Scientist: The surface this nanobody covers is a hydrophobic patch between a strand and a helix of the Arm DNA-binding domain-containing protein from Vibrio parahaemolyticus.

The target sequence is MTITERALKSKNNFPTDKPHQDLADGGGLLARFYKSGKISFCYRFRWQGKQAILTIGTYPQVSLKEAREVHREAKKMLARENEHPLLCTMEQA

The starting nanobody is QVQLQESGGGLVQPGGSLRLSCAASGLLLFLYQTSWYRQAPGKERELVATTDLAPSRAQYADSVKGRFTISRDNAKNTVSLQMNSLKPEDTAVYYCNLRPLLEGMDEEYWGQGTQVTVSS

Here is the predicted structure of the unmutated complex.
């Protein structure tokens, strides 16, 4: 199931006792719906054997289209770093 | 180790242009929200421009809109500030700033600053 503009424009918050709920778009891209009504695009991926979550931006200032473009670029940059590590010393700090 | 190296400052006449650059090492700039701040003598440090990962989401202080452009080159691990139509009130030390976009990280980085002086 992918994110739709209808889901993003809904005025109803997801019912939850948690601080947020996530709606997946695939490939690790998700929309995070906060209790406050804030919606953020995030990218969940594995980094050095651990789960990492990268904040892309807040809807609607960042559109769904833009979030998908950033997600594509993020995957490309991380693949490049894994193939030819530029900043591996950062990981050991 | 993390290092931020600002460059491109200097003395320029009113109406002139400068391009500031901030080169990062020891981290992937791509994982950070990038900003330029400035501080004039006797004043508080102020935000000049900021951008995140979204290509259309640069934000600017009202005093610099239309004159300054922030850009980033993730492949070269640099962020830049193009400053056009410079005015004496733009005189300040300019700092690059990185704030993490990864959840659970909170370490912010600052450059040492580069002086921009606009004077006839």
């Amino acid at each position: 199931m992918t994110i739709t503009e209808r889901a993003l424009k809904s005025k109803n918050n997801f019912p939850t006792d948690k601080p947020h709920q996530d709606l997946a778009d695939g490939g690790g891209l998700l929309a995070r719906f906060y209790k406050s009504g804030k919606i953020s695009f995030c990218y969940r991926f594995r980094w050095q054997g651990k789960q990492a979550i990268l904040t892309i931006g807040t809807y609607p200032q960042v559109s769904l289209k833009e979030a998908r473009e950033v997600h594509r670029e993020a995957k490309k940059m991380l693949a490049r770093e894994n193939e030819h590590p530029l900043l591996c010393t950062m990981e050991q700090a | 180790q993390v290092q931020l190296q600002e460059s491109g400052g200097g003395l320029v006449q009113p109406g002139g242009s400068l391009r500031l650059s901030c080169a990062a090492s020891g981290l992937l700039l791509f994982l950070y929200q990038t900003s330029w701040y400035r501080q004039a003598p006797g004043k508080e440090r102020e935000l000049v421009a900021t951008t995140d990962l979204a290509p259309s989401r640069a934000q600017y202080a009202d005093s610099v809109k239309g004159r300054f452009t922030i850009s980033r080159d993730n492949a070269k691990n640099t962020v830049s500030l193009q400053m056009n139509s410079l005015k004496p009130e733009d005189t300040a030390v300019y700092y690059c700033n990185l704030r993490p976009l990864l959840e659970g990280m909170d370490e912010e980085y600052w450059g040492q600053g580069t002086q921009v002086t606009v004077s006839s």

Numbering runs sequentially along each chain, not by an antibody scheme. How do they meet?

Colleague: Every structure and binding effect here is inferred by computation, not observed. CDR1 lies against the helix, CDR2 reaches target Q61, V62 and E66, and CDR3 pairs its backbone with the strand at target I53 and T55. All three loops touch target L54. Residues belong to the binder unless we call them the target's.

Scientist: The first round is L101I in CDR3. The leucine rests on target L54 and makes a backbone hydrogen bond with target T55. What happens?

Colleague: Predicted affinity falls. Isoleucine still touches target L54, but the backbone bond disappears, as do E103's contacts with target R32 and I53. Branching at the beta carbon, next to the backbone, probably disturbs the strand pairing.

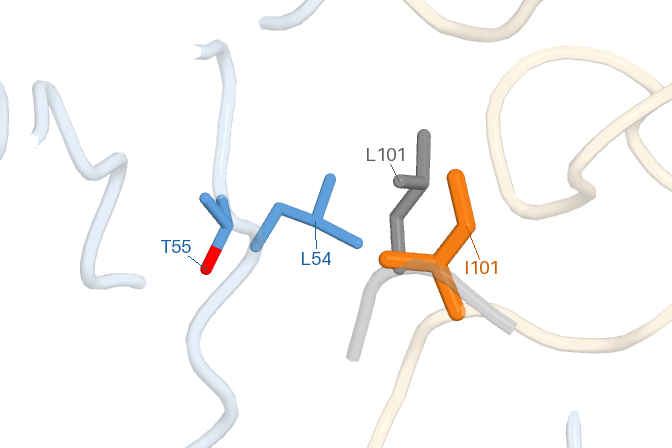
L101I beside target L54 and T55, with the old side chain gray, the new one orange and target residues blue. Throughout, dashed lines are the polar contacts of just the one model drawn; a bond that most other predictions lack is treated as absent in the text.

Scientist: What about F30H+S56Y+L101T? Besides that same leucine, it replaces CDR1's F30, which contacts target L54, A74 and M77, and CDR2's S56, which hydrogen-bonds to target E66.

Colleague: This variant is far less likely to bind, by the model. No reliable pose emerges, so its contacts are unknown. With all three loops altered, no single substitution can take the blame.

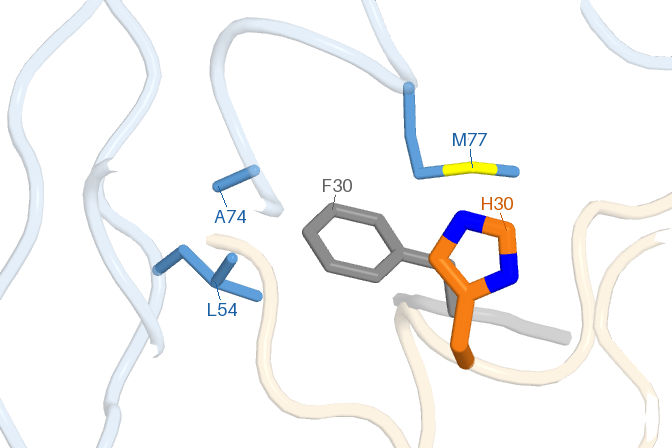
F30H laid onto the parent's pose, near target L54, A74 and M77.

Scientist: T34A changes a CDR1 threonine with no steady target contact. Does it matter?

Colleague: Predicted affinity rises, and this becomes the parent sequence, the one further substitutions build on. Alanine makes no steady contact either, but F30 now reaches target L78. The smaller residue may let the loop settle differently.

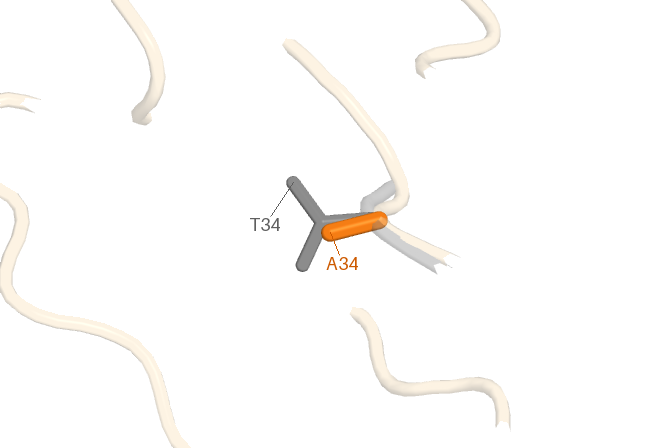
T34A, with no target residue close enough to draw.

Scientist: Next is S56A+L101Q. The serine hydrogen-bonds to target Q61 and E66, while the leucine meets target L54 and T55.

Colleague: Together they lower predicted affinity. Alanine only grazes target E66, and A54 loses its contact there. Glutamine keeps the backbone bond to target T55 but leaves target L54. Either the missing hydrogen bonds or the lost packing could be responsible.

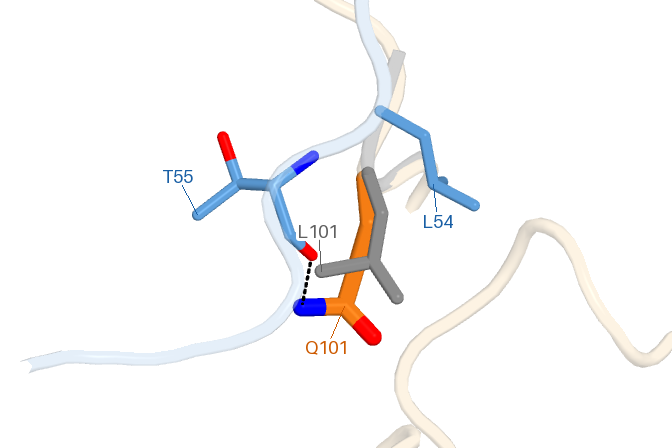
L101Q beside target L54 and T55.

Scientist: And L31I+M105H? L31 in CDR1 leans on target L54, and M105 in CDR3 has no regular partner.

Colleague: By the model, binding is less likely. Isoleucine adds target M90, and histidine hydrogen-bonds to that residue's backbone, but F30 loses target L78. The gains may not repay that loss on the helix.

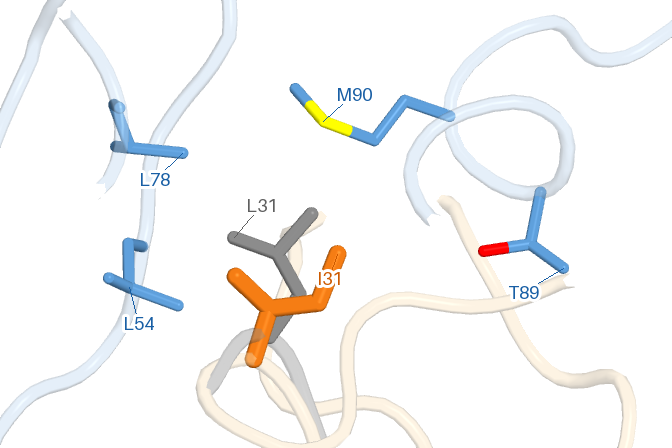
L31I among target L54, L78, T89 and M90.

Scientist: L31Y alone puts an aromatic ring in place of that leucine on target L54. How does it fare?

Colleague: Predicted affinity drops. Tyrosine touches target L54 and M90, and contacts appear elsewhere with target E73 and Q61. However, L28, F30 and A54 lose target E81, L78 and E66 respectively, suggesting that accommodating tyrosine shifts the loops.

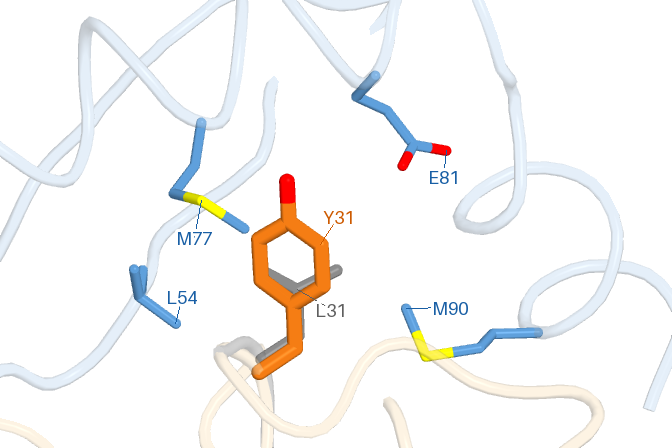
L31Y among target L54, M77, E81 and M90.

Scientist: Y32K replaces a CDR1 tyrosine that has no stable contact with the target. What follows?

Colleague: A steep fall in predicted affinity, with no dependable pose. Target contacts don't explain it, though the tyrosine might support the binder's own loop structure.

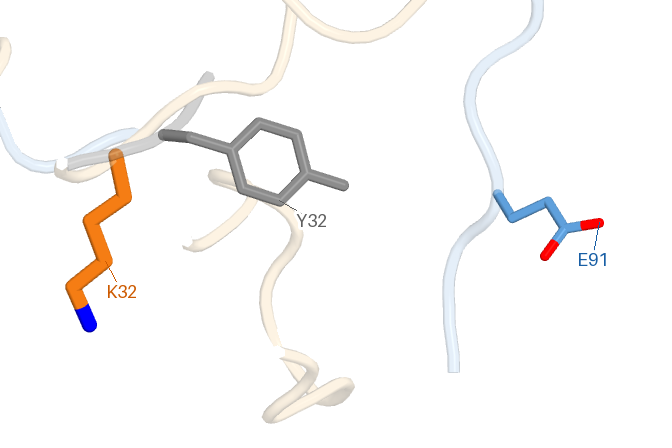
Y32K laid onto the parent's pose, near target E91.

Scientist: In CDR2, A54 sits against target V62 and E66. What does A54L do?

Colleague: Predicted affinity is about level, so the parent sequence stays. Leucine additionally reaches target V70, while S56 loses some hydrogen bonding to target Q61 and E66. The two effects plausibly cancel.

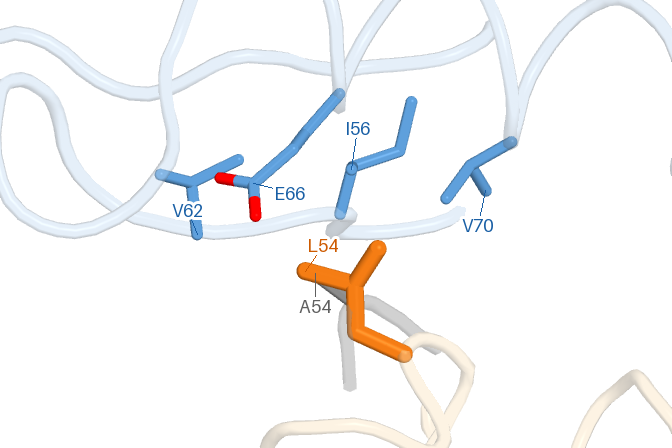
A54L beside target I56, V62, E66 and V70.

Scientist: L28F+Y32F puts two phenylalanines into CDR1. L28 touches target E81, and Y32 has no steady partner.

Colleague: The pair is less likely to bind, by the model. F28 trades target E81 for target W47, M77 and L87, and both F32 and M105 meet target M90. S56 loses its bond to target Q61, so the extra packing may come at CDR2's expense.

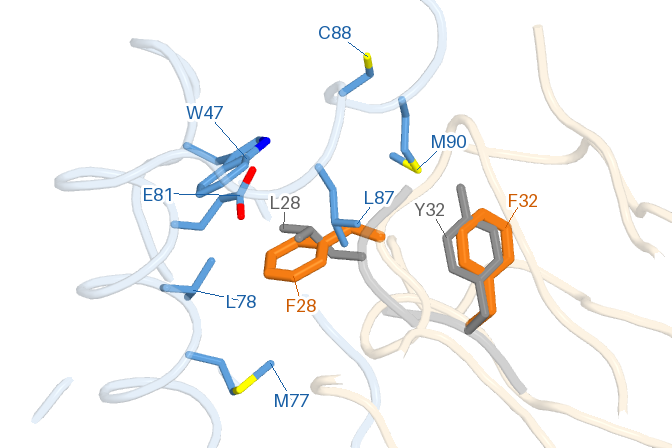
L28F+Y32F near target W47, M77, E81, L87 and M90.

Scientist: How about L101V, at the leucine that meets target L54 and pairs with target T55?

Colleague: Predicted affinity falls sharply. Valine retains target L54 and L102 gains target A52, but the backbone bonds to target T55 and I53 go, along with E103's salt bridge. The resemblance to isoleucine strengthens the inference that beta branching is unwelcome here.

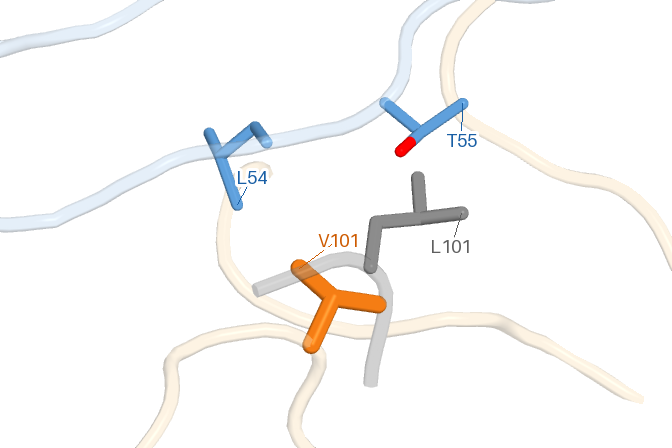
L101V beside target L54 and T55.

Scientist: Then comes D52G+Y109F. D52 in CDR2 just brushes target I56, and Y109 in CDR3 makes no lasting contact.

Colleague: There is little change in predicted affinity, and the pair is not kept. Neither new residue engages the target. A54 and S56 lose some contacts around target Q61 and E66, with no evident net cost.

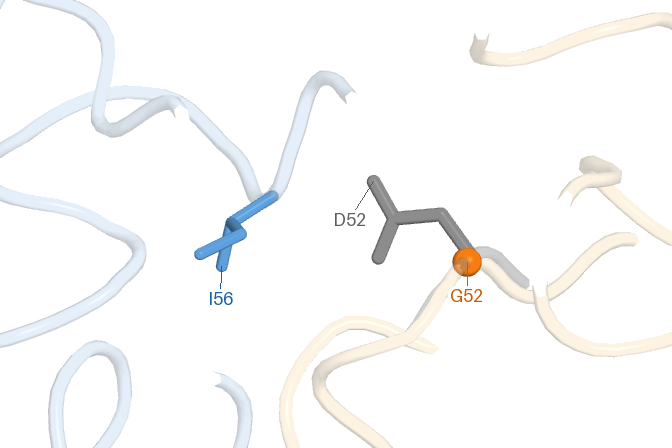
D52G near target I56.

Scientist: What of L28I+Y32R+L102I? L28 contacts target E81, Y32 nothing consistently, and CDR3's L102 lies on target F45 and L54.

Colleague: The model makes binding much less likely, and the pose shifts. I28 adds target W47 and L86, I102 adds target A52, and the new arginine finds no steady partner. Given Y32K, a positive charge replacing the tyrosine is a suspect, though this round doesn't isolate it.

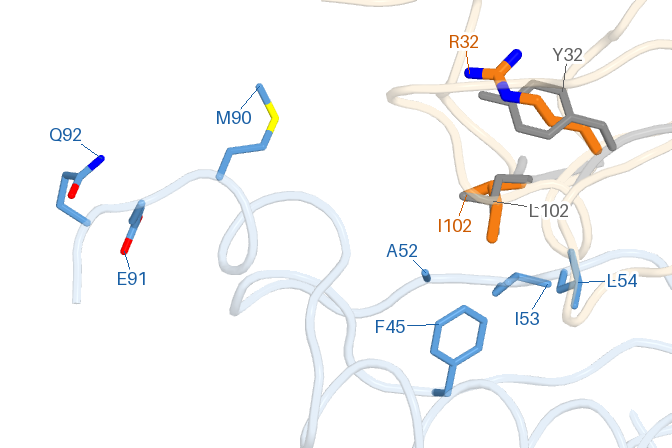
L102I+Y32R near target F45, A52, L54, M90 and E91.

Scientist: R57T+E103I removes two charges. In the parent sequence, CDR2's R57 rests on target V62. CDR3's E103 forms a salt bridge with target R32, and both touches and backbone-pairs with target I53.

Colleague: Predicted affinity rises, and both substitutions are carried forward. Isoleucine preserves both interactions with target I53 without the salt bridge. Threonine only skims the target, while S56 gains a backbone hydrogen bond to target Q61. Isoleucine may suit the strand here, or threonine may give CDR2 room; their effects can't be separated.

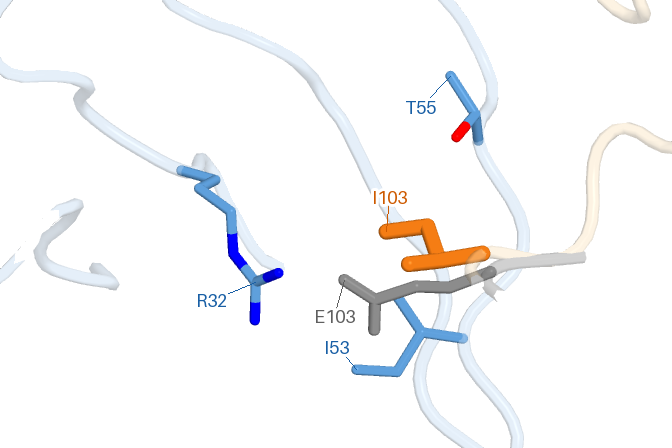
E103I beside target R32, I53 and T55.

Scientist: G26Y adds a large side chain in CDR1, where glycine has no steady contact. Any effect?

Colleague: Binding is about as likely as before, by the model, so glycine stays. Tyrosine merely grazes target L87, C88 and T89, and F30 exchanges target L78 for target E73. The position seems peripheral.

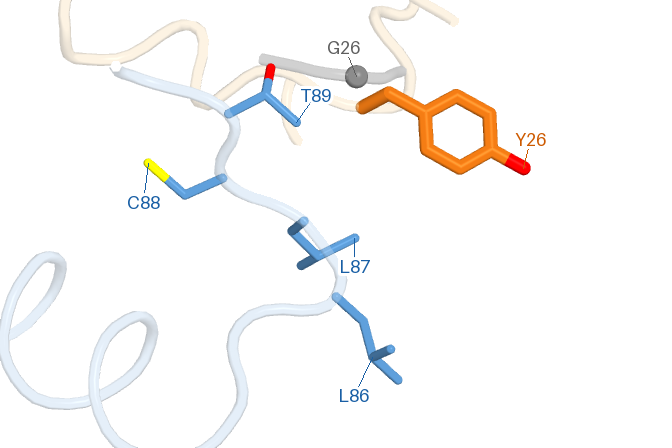
G26Y near target L86, L87, C88 and T89.

Scientist: Consider L28T+F30I+L101G. L28 now touches target E81 and L87, F30 covers target L54, A74, M77 and L78, and L101 holds target T55 through its backbone.

Colleague: Predicted affinity holds roughly steady, leaving the parent sequence unchanged. T28 keeps target E81, I30 keeps the helix contacts, and glycine still pairs with target T55. Contacts with target M90 fade as L31 gains target L78. In this background, position 101 appears to matter mainly for its backbone.

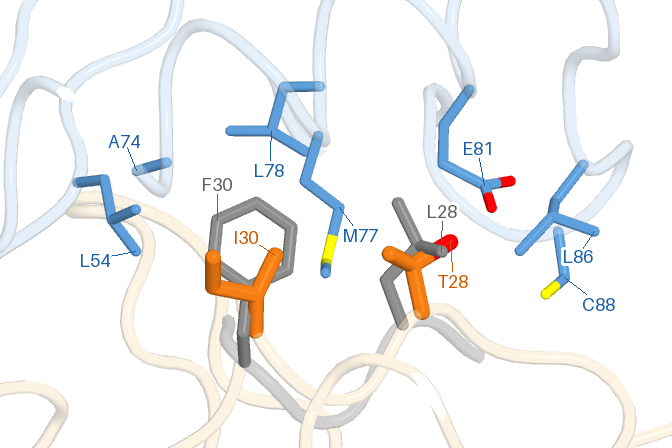
F30I+L28T near target L54, A74, M77, L78 and E81.

Scientist: And G26S, a small polar substitution at the glycine without a regular partner?

Colleague: It leaves predicted affinity essentially unchanged and is not adopted. Serine lightly brushes target L87 and T89, again consistent with a position on the rim.

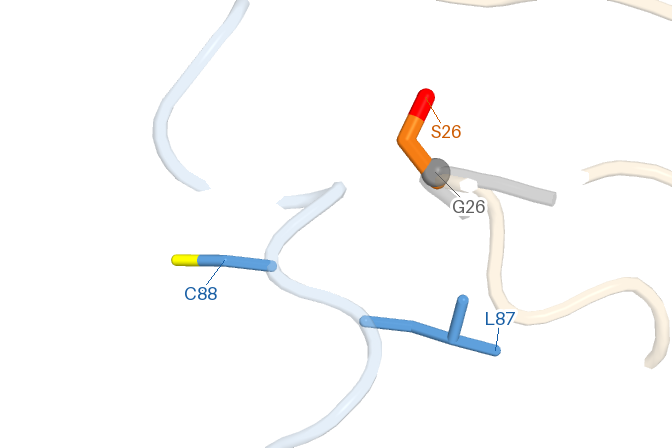
G26S near target L87 and C88.

Scientist: Next is L27I+L53F. L27 in CDR1 hardly reaches target L87, while L53 in CDR2 nestles against target L54, I56 and V70.

Colleague: Here predicted affinity falls. Isoleucine behaves much as before, but phenylalanine leaves target L54 and I56, lying instead on target V70, E73 and A74. The ring may be too bulky to sit between strand and helix, although it isn't tested alone.

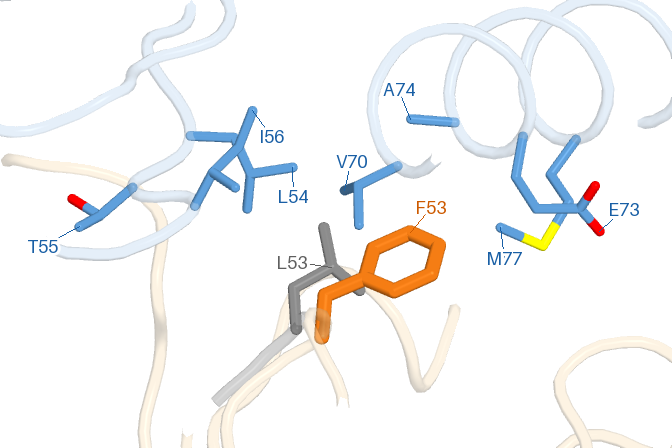
L53F among target L54, I56, V70, E73 and A74.

Scientist: What does L31F+M105S do? Both old residues now contact target M90, and L31 also touches target L54.

Colleague: Predicted affinity scarcely moves, and the parent sequence stands. Phenylalanine adds target F45, W47 and L78, while serine makes no steady contact. F30 loses target L78 and L53 loses target I56, so packing seems mostly redistributed.

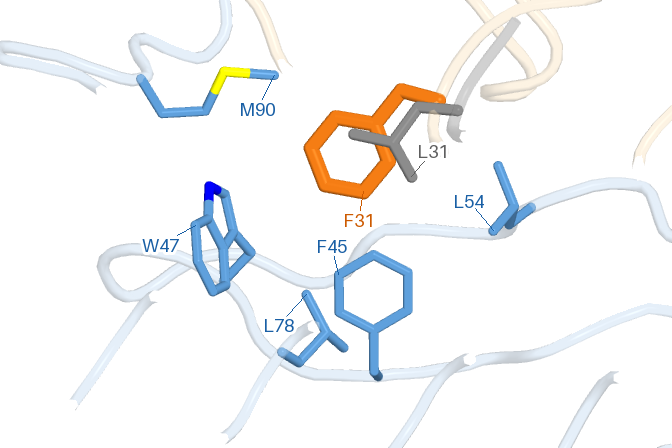
L31F among target F45, W47, L54, L78 and M90.

Scientist: And F30I+D52G+E107D? F30 lies on target L54, A74, M77 and L78, D52 grazes target I56, and E107 in CDR3 has no stable partner.

Colleague: This variant is more likely to bind, by the model, and becomes the parent sequence. I30 sits on target E73, A74 and M77, while G52 and D107 make no steady contacts. L31 picks up target L78 and framework N74 hydrogen-bonds to target E73, though L53 loses target I56. The fit along the helix may be better, but F30I and D52G each also appear in neutral rounds, so the credit belongs to the combination.

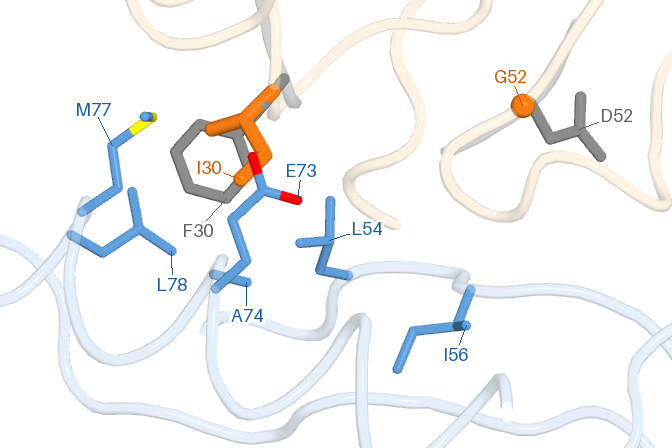
F30I+D52G near target I56, E73, A74, M77 and L78.

Scientist: Which design is best overall?

Colleague: The one carrying F30I+T34A+D52G+R57T+E103I+E107D. Its predicted affinity is far above the start's, and its interface is modelled with confidence.

Its sequence is QVQLQESGGGLVQPGGSLRLSCAASGLLLILYQASWYRQAPGKERELVATTGLAPSTAQYADSVKGRFTISRDNAKNTVSLQMNSLKPEDTAVYYCNLRPLLIGMDDEYWGQGTQVTVSS

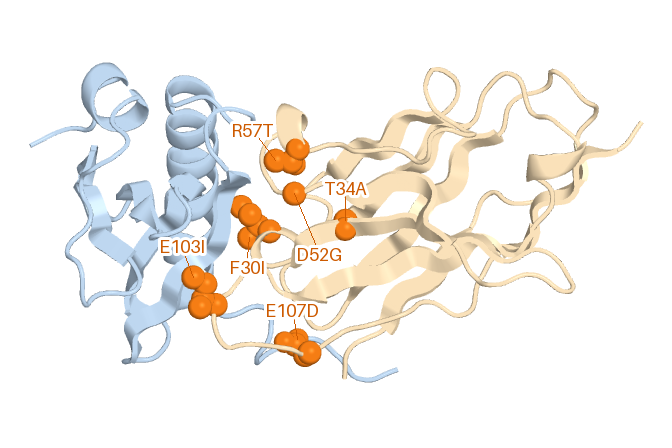
The final complex, with the target pale blue, the binder pale orange and side chains that differ from the start as orange spheres.

Scientist: So what does this target want from a binder?

Colleague: The predictions favor medium-sized aliphatic side chains over the hydrophobic patch. L31, L53 and L102 surround target L54, I30 lies on the helix at target A74 and M77, and L28 reaches target E81 and L87. On one flank, small A54 and S56 meet target Q61, V62 and E66, with serine supplying hydrogen bonds. On the other, L101 and I103 pair their backbones with target T55 and I53, and the salt bridge to target R32 appears dispensable. Away from direct contact, the predictions favor alanine at binder position 34 and keeping Y32.

They argue against beta branching at binder position 101, positive charge at 32, tyrosine at 31 and, less certainly, phenylalanine at 53. Added contacts alone are a poor guide to predicted affinity, since they often come with the loss of existing packing or hydrogen bonds.